Engineer: The target is a bacterial D-ribose pyranase, with this sequence: MLKFQLLHPEILQVLGSSGHSSKILIADGNYPFATKRGPNSKLVFLNLSPGMLQVTDVLKALLAAVPVEAAAVMQPARTGPYALKQDPPVFAEFKKLLDDAGTGVKLDRIERFKFYDAASTPDVCLTIATGEQRIYANLLLTIGVVR

The starting design is a 94-residue minibinder: SLIELVKEAIDVIDRVQANGYPSKDMRRLVDLKEEILDEYEAMGSDDEELFEKVDNAAEALDDAFEDWYFGRSPKRTIARAKRKLKELLEVLER

Backbone model:
């Protein structure tokens, strides 16, 4: 067993060949990755069962492996029956993990359809499907520069 | 202004209906929906009727764009979005 926080062999392989400005989508259980995935994105399934793995578990492991210069979430619905009055609680968890890793990035919000576009570009090298049950837990990361 | 954004959205809908839903104009509708919501929120209004009309118009624009984005015909949903925008404009111009 490696002494590294990230052990997944396919994820390690993709990250080893990825560079600055490459993007990683960590998808919650509701994300349409079958139809909204970039042409260069390696799809990795970590959705064992409902609630396993969580997006935050994956984020912790990735933050140990790569520098992050940007992070984005999908803007919650602002109108209609699904509109939220408060931010999804998972946003605070993402912010805490990004801060604890010393990234200094803010959590950008991208309108839903623009998020699908951003997660479907050729720049996305990795899409990780999870069993995450929390709403709006999709996270798009941009790999930064090692300093 | 909110009125100018709503009028622009109606004009864009007229163009997409006439021209077979060009991508540039359909994507402008999403931007206008976001701008309408931003302008409404900046007003700080507590008018319940105005809120309902803004909410309905923005939801209808999202529904129309969703149909187009996922390869479904937006014909019915774009017509509904136009009606909701006109209802909003009527309230705004009182």
């Amino acid at each position: 067993m490696l002494k590294f926080q990230l052990l997944h062999p396919e994820i390690l392989q993709v990250l080893g060949s990825s560079g600055h400005s490459s993007k990683i989508l960590i998808a919650d259980g509701n994300y349409p990755f079958a139809t909204k995935r970039g042409p260069n994105s390696k799809l990795v399934f970590l959705n064992l069962s409902p609630g396993m793995l969580q997006v935050t578990d994956v984020l912790k492991a990735l933050l140990a492996a790569v520098p992050v210069e940007a992070a984005a979430v999908m803007q919650p619905a602002r109108t209609g029956p699904y509109a939220l009055k408060q931010d999804p609680p998972v946003f605070a968890e993402f912010k805490k993990l990004l801060d604890d890793a010393g990234t200094g990035v803010k959590l950008d919000r991208i309108e839903r359809f623009k998020f699908y576009d951003a997660a479907s570009t050729p720049d996305v090298c990795l899409t990780i499907a999870t069993g995450e049950q929390r709403i709006y837990a999709n996270l798009l990361l941009t790999i930064g520069v090692v300093r | 202004s909110l009125i100018e954004l709503v009028k622009e959205a109606i004009d864009v809908i007229d163009r997409v209906q006439a021209n077979g839903y060009p991508s540039k104009d359909m994507r402008r509708l999403v931007d206008l929906k976001e701008e309408i919501l931003d302008e409404y929120e900046a007003m700080g209004s507590d008018d319940e009727e105005l809120f309902e009309k803004v909410d309905n118009a923005a939801e209808a624009l999202d529904d129309a764009f969703e149909d187009w984005y996922f390869g479904r015909s937006p014909k019915r949903t774009i017509a509904r979005a136009k009606r909701k925008l006109k209802e909003l404009l009527e309230v705004l111009e009182r």

Where do they meet?

Analyst: The binder's second and third helices lie against a helical stretch of the target bearing Arg112, Phe113, Lys114, Tyr116 and Asp117, and against loops bearing Lys36, Arg78, Thr79, Gly80 and Glu111. Every structure and outcome here is a prediction, with no measured affinity behind it.

Engineer: Take the starting design as the parent sequence. Does Phe70→Met, in the third helix, make it a better binder?

Analyst: No, a worse one, by prediction. The binder's Phe70 rests against the target's Lys36 and Tyr116, while methionine keeps only Lys36. A flexible chain probably covers the tyrosine less well than a broad ring does. Phe70 stays.

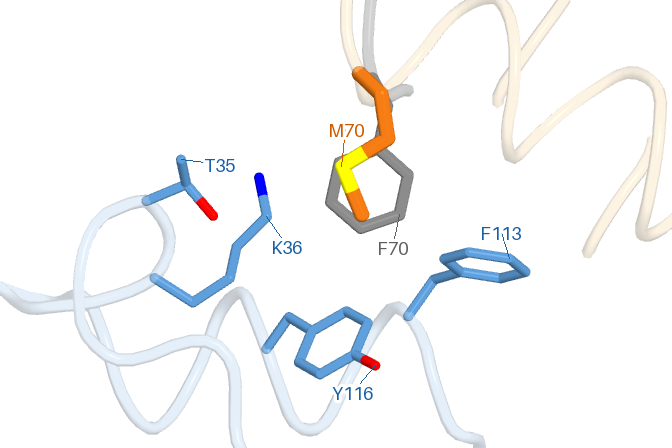
Phe70→Met beside the target's Lys36, Phe113 and Tyr116, with the old side chain gray, the new one orange and target residues blue. Here and below, any dashes link polar atoms that lie close in one sampled model; the discussion ignores those that don't recur across predictions.

Engineer: What happens to binding when the third helix carries Asp55→Gln?

Analyst: It is predicted to stay level. Asp55 lies against the target's Thr79 and hydrogen-bonds to the backbone of Gly80. Glutamine keeps the first contact but loses the bond, and the binder's Ala58 slips off Thr79. Neither loss seems costly, and the parent sequence stands.

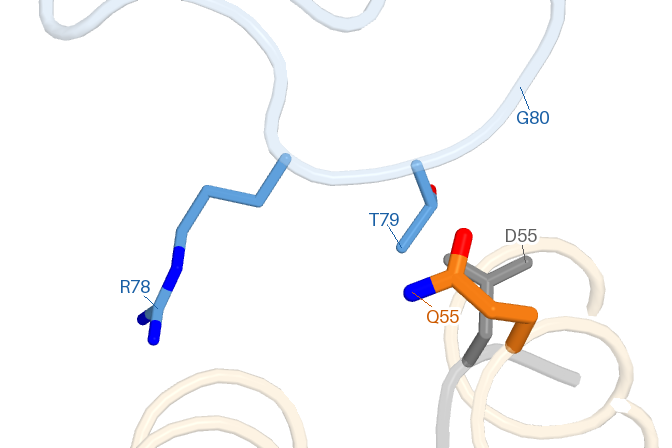
Asp55→Gln near the target's Arg78, Thr79 and Gly80.

Engineer: Does combining Glu34→Asp, Leu37→Asp and Phe70→His sacrifice binding strength?

Analyst: Yes, predicted strength falls sharply, and the mutant has no reliable bound arrangement to inspect. In the parent sequence, the second helix's Glu34 forms a salt bridge with the target's Arg78, Leu37 covers Arg78 and Thr79, and Phe70 meets Lys36 and Tyr116. Making two hydrophobic contacts polar could be costly, but no single change can be blamed. None is kept.

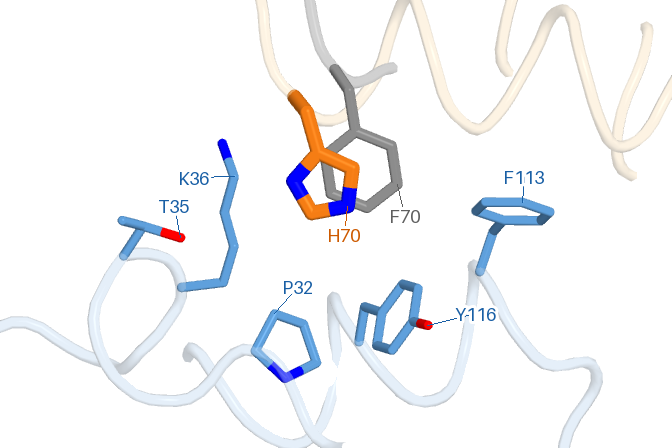
Phe70→His near the target's Lys36, Phe113 and Tyr116.

Engineer: Does Asp63→Arg, in the third helix, make this a weaker binder?

Analyst: No, a much stronger one in the predictions. Asp63 has no consistent contact with the target. The arginine sits near the target's Arg112, which would ordinarily repel it, while the binder's Glu59 gains a hydrogen bond to Thr79. These contacts don't account well for so large a gain. The mutant becomes the parent sequence.

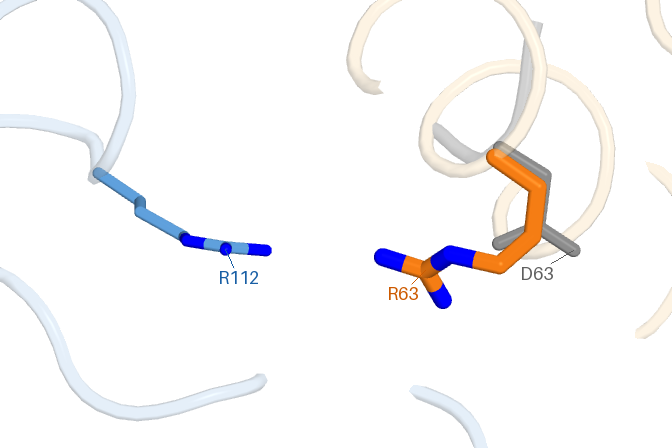
Asp63→Arg beside the target's Arg112.

Engineer: Would swapping the parent sequence for a mutant with Asp55→Asn, Arg63→Glu and Tyr69→Met improve our hit?

Analyst: No, it is a large predicted setback. Asn55 loses the bond to the target's Gly80. Glu63 makes no lasting contact, and the bond from Glu59 to Thr79 disappears. Met69, also in the third helix, still touches the target's Lys36, Phe113 and Tyr116 and adds a backbone bond to Lys36, but gives up tyrosine's packing and hydrogen bond with Asp117. Returning an acid to position 63 and losing that hydroxyl are both plausible causes, though this mutant can't separate them. It is set aside.

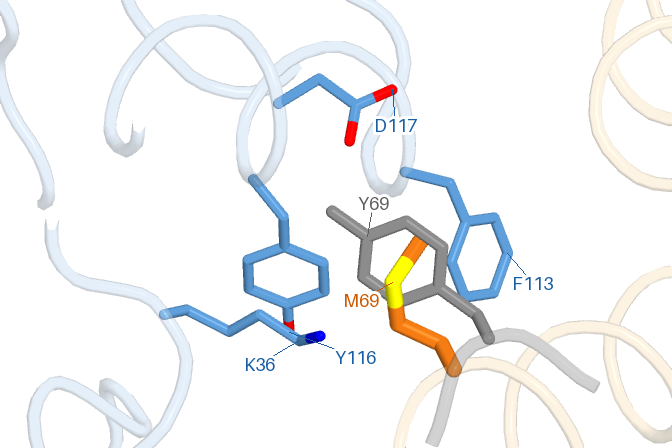
Tyr69→Met among the target's Lys36, Phe113, Tyr116 and Asp117.

Engineer: If Glu59→Tyr were adopted in the third helix, would it be worth keeping?

Analyst: Yes, predicted binding improves with it. Glutamate offers a hydrogen bond to the target's Thr79, whereas tyrosine lies across Thr79, Gly80 and Pro81. Glycine leaves the backbone exposed and proline presents a nonpolar ring, so this loop likely suits a flat aromatic side chain. The binder's Tyr69 packs less against Asp117, but Tyr59 is carried forward.

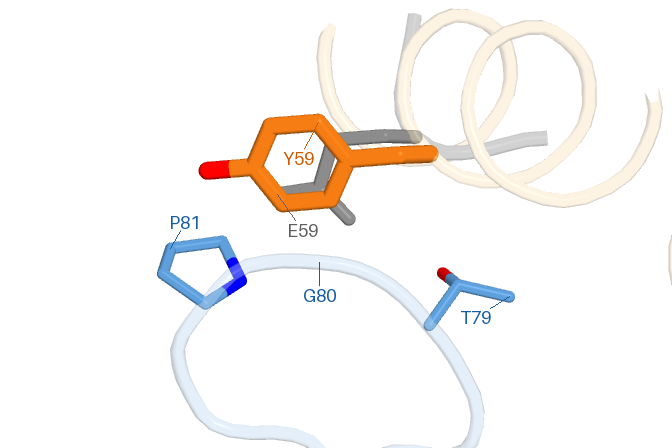
Glu59→Tyr beside the target's Thr79, Gly80 and Pro81.

Engineer: Does Ala58→Gly, next door, make this a better binder?

Analyst: No, it is predicted to be no different. Alanine only grazes the target's Thr79, as does glycine, so the methyl group seems to add little. The backbone of the binder's Tyr59 gains a hydrogen bond to Thr79 without evident benefit. Ala58 remains.

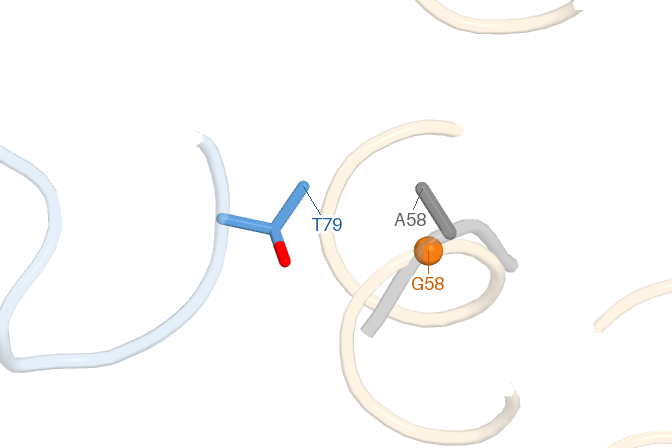
Ala58→Gly near the target's Thr79.

Engineer: What happens to binding with Arg27→Tyr, Val30→Leu and Lys33→Tyr, all in the second helix?

Analyst: Computed binding improves. Tyr27 replaces a salt bridge to the target's Asp117 with a hydrogen bond and packing against it. Val30 reaches only Glu111, while the longer leucine also reaches Phe113 and Lys114. Tyr33 surrenders lysine's salt bridge to Glu111 and just brushes Arg78, Thr79 and Glu111. Meanwhile the binder's Glu34 switches its salt bridge from Arg78 to Lys114, easing its charge conflict with Glu111.

Broader packing may outweigh the lost charge pairs, but the credit belongs to the group. All three changes enter the parent sequence.

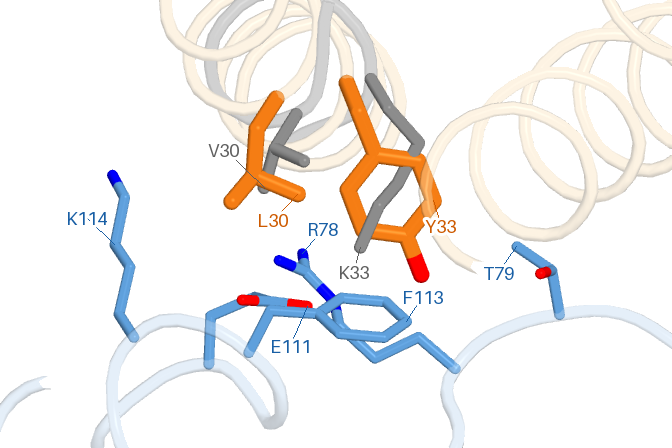
Val30→Leu and Lys33→Tyr near the target's Arg78, Thr79, Glu111, Phe113 and Lys114.

Engineer: Does Tyr69→Glu sacrifice binding strength?

Analyst: Yes, a great deal of it, according to the prediction. Tyr69 nestles against the target's Phe113 and Tyr116 and hydrogen-bonds to Asp117. Glutamate still touches both rings and gains a salt bridge and a backbone bond with Lys36, but it puts a negative charge near Asp117. That repulsion, along with the lost ring and hydroxyl, probably outweighs the new bonds. Tyr69 stays.

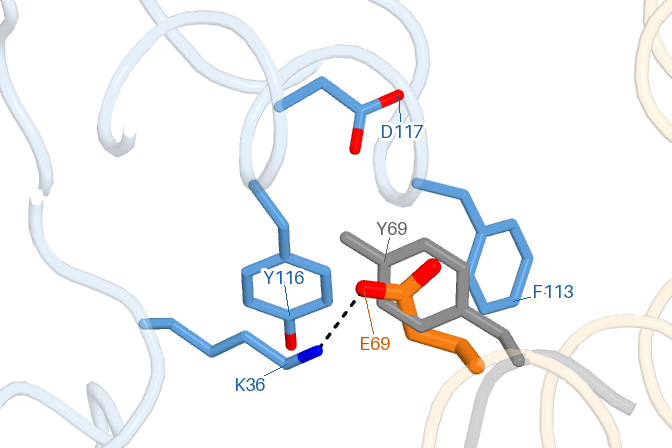
Tyr69→Glu among the target's Lys36, Phe113, Tyr116 and Asp117.

Engineer: Does Glu34→Arg make this a weaker binder?

Analyst: Yes, weaker as modelled. Glu34 sits against the target's Glu111 and pairs with Lys114. Arginine loses both contacts and merely skims Arg78. With Arg78 and Lys114 both within reach, this spot appears to suit a negative charge, and Glu34 is retained.

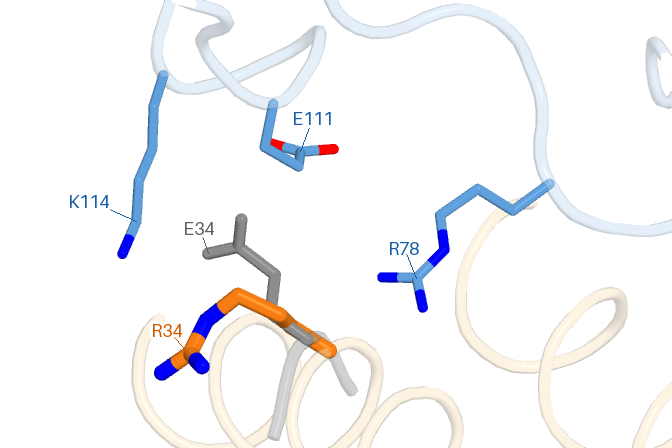
Glu34→Arg near the target's Arg78, Glu111 and Lys114.

Engineer: Would swapping the parent sequence for a mutant with Leu30→Ile, Glu41→Lys and Ala58→Asp improve our hit?

Analyst: No, the prediction is a severe setback. Ile30 keeps the target's Glu111 and Phe113 but misses Lys114. Lys41, in the second helix, forfeits glutamate's salt bridge to Arg78. Asp58 packs and hydrogen-bonds against Thr79, yet the binder's Leu37 and Tyr59 lose touch with that threonine, and Glu34 swings from Lys114 back to Arg78. Charge reversal and crowding of the loop could both contribute, but neither is isolated. The parent sequence stands.

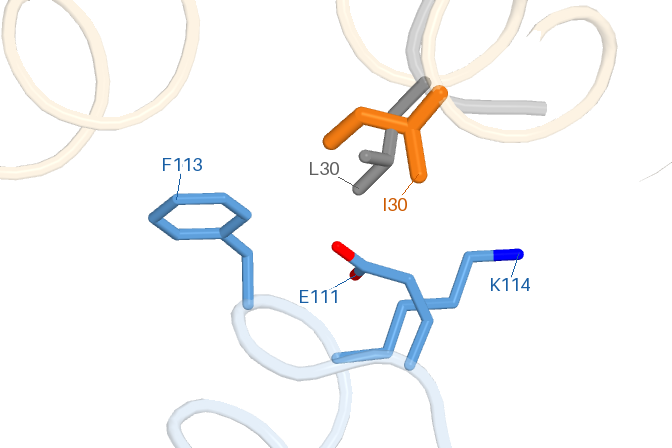
Leu30→Ile beside the target's Glu111, Phe113 and Lys114.

Engineer: If Ser23→Ala, Glu48→Pro and Glu90→Ala were adopted, would they be worth keeping?

Analyst: Not especially; predicted binding barely changes. These positions, in the binder's second, third and fourth helices, have no regular contact with the target before or after, which likely explains it. They are not carried forward.

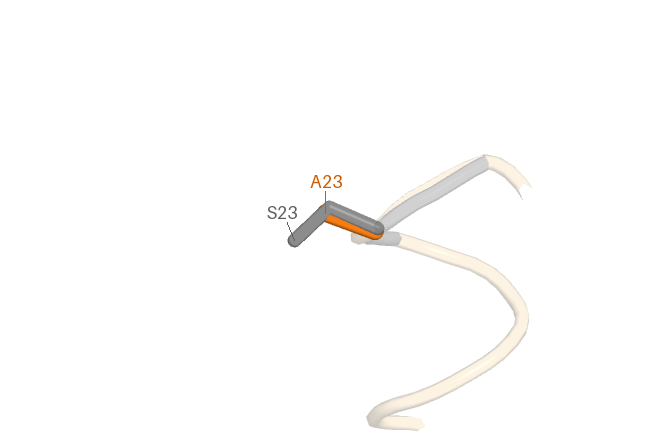
Ser23→Ala, with no target residue close enough to be drawn.

Engineer: Does Tyr69→Phe make this a better binder?

Analyst: No, it is predicted to be a worse one. Phenylalanine keeps the target's Phe113 and gains a backbone bond to Lys36, but loses the hydrogen bond to Asp117 and the contact with Tyr116. The side chains differ only by a hydroxyl, so that group probably both binds Asp117 and positions the ring. The methionine and glutamate mutants lack that bond too. Tyrosine is kept.

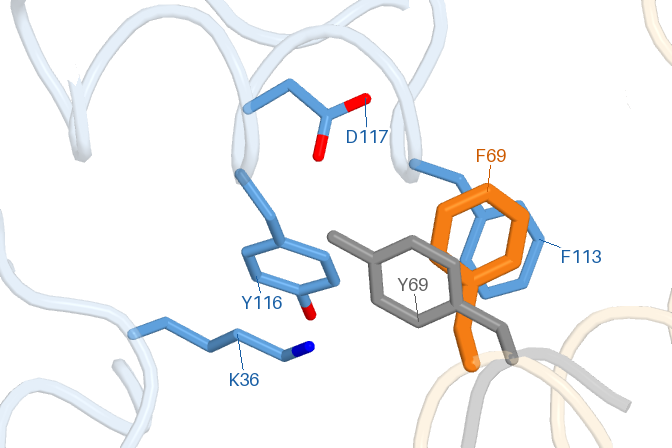
Tyr69→Phe among the target's Lys36, Phe113, Tyr116 and Asp117.

Engineer: What happens to binding when the third helix carries Asp62→Glu?

Analyst: It is expected to hold steady. Asp62 pairs with the target's Arg112 while sitting near the similarly charged Glu111. Glutamate loses the pairing and stays near Glu111, so that salt bridge seems to count for little. Asp62 remains.

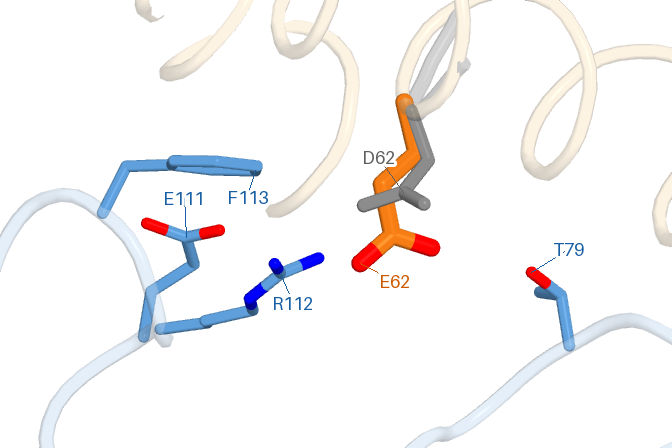
Asp62→Glu near the target's Thr79, Glu111, Arg112 and Phe113.

Engineer: On the present parent sequence, does Ala58→Gly sacrifice binding strength?

Analyst: No, predicted strength is preserved. As before, either residue scarcely meets the target's Thr79, and the extra backbone bond from the binder's Tyr59 brings no clear gain. Ala58 stays.

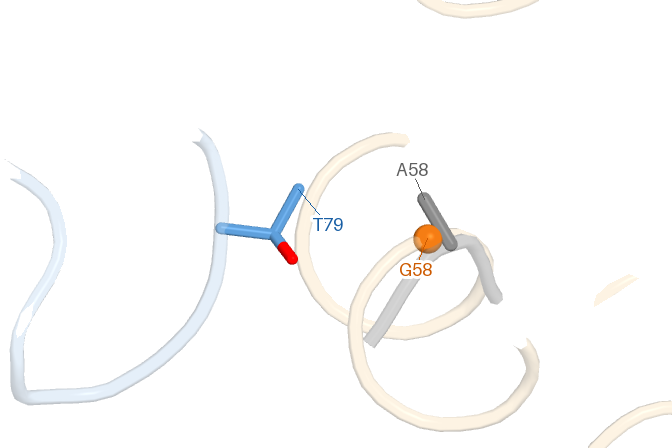
Ala58→Gly beside the target's Thr79.

Engineer: Does Glu41→Asp make this a weaker binder?

Analyst: No, computed binding is essentially unchanged. Both acids form a salt bridge with the target's Arg78, whose long, flexible side chain can presumably accommodate either length. The parent sequence keeps Glu41.

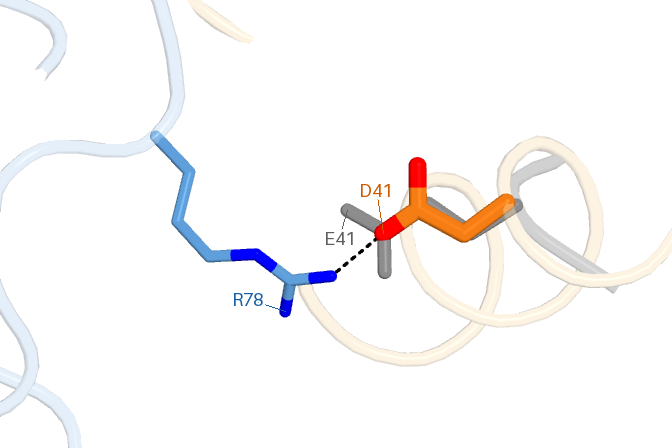
Glu41→Asp beside the target's Arg78.

Engineer: Which design comes out best overall?

Analyst: The one carrying Asp63→Arg, Glu59→Tyr, Arg27→Tyr, Val30→Leu and Lys33→Tyr. It is predicted to bind far better than the starting design, with a confidently modelled interface. Its sequence is: SLIELVKEAIDVIDRVQANGYPSKDMYRLLDLYEEILDEYEAMGSDDEELFEKVDNAAYALDRAFEDWYFGRSPKRTIARAKRKLKELLEVLER

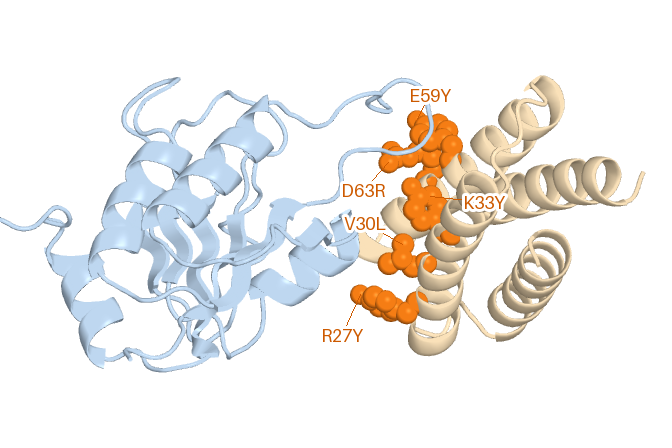
The whole final complex, with the target pale blue, the binder pale orange and the side chains that differ from the start as orange spheres.

Engineer: So what does this target want from a binder?

Analyst: The predictions favor aromatic side chains at both ends of the site. At one end, the binder's Tyr69 meets the target's Phe113 and Tyr116 and offers its hydroxyl to Asp117, while Phe70 covers Lys36 and Tyr116. At the other, Tyr59 lies across the target's loop from Thr79 to Pro81. The binder's Tyr27, Leu30 and Tyr33 are favored as a set, and Arg63 is strongly favored over aspartate, for reasons the contacts leave unclear.

The predictions also favor acids facing the target's Arg78 and Lys114. The binder's Asp31, Glu34, Asp38 and Glu41 fill that role, though positions 31 and 38 are untested, and either acid serves at 41. Binder positions 55, 58 and 62 tolerate some modest changes.

They argue against a positive charge at binder position 34, replacing the ring at 70 with methionine, and removing the hydroxyl at 69, above all in exchange for an acid beside the target's Asp117. Aspartate at 37 or 58 and lysine at 41 also warrant caution, although each appears only alongside other changes.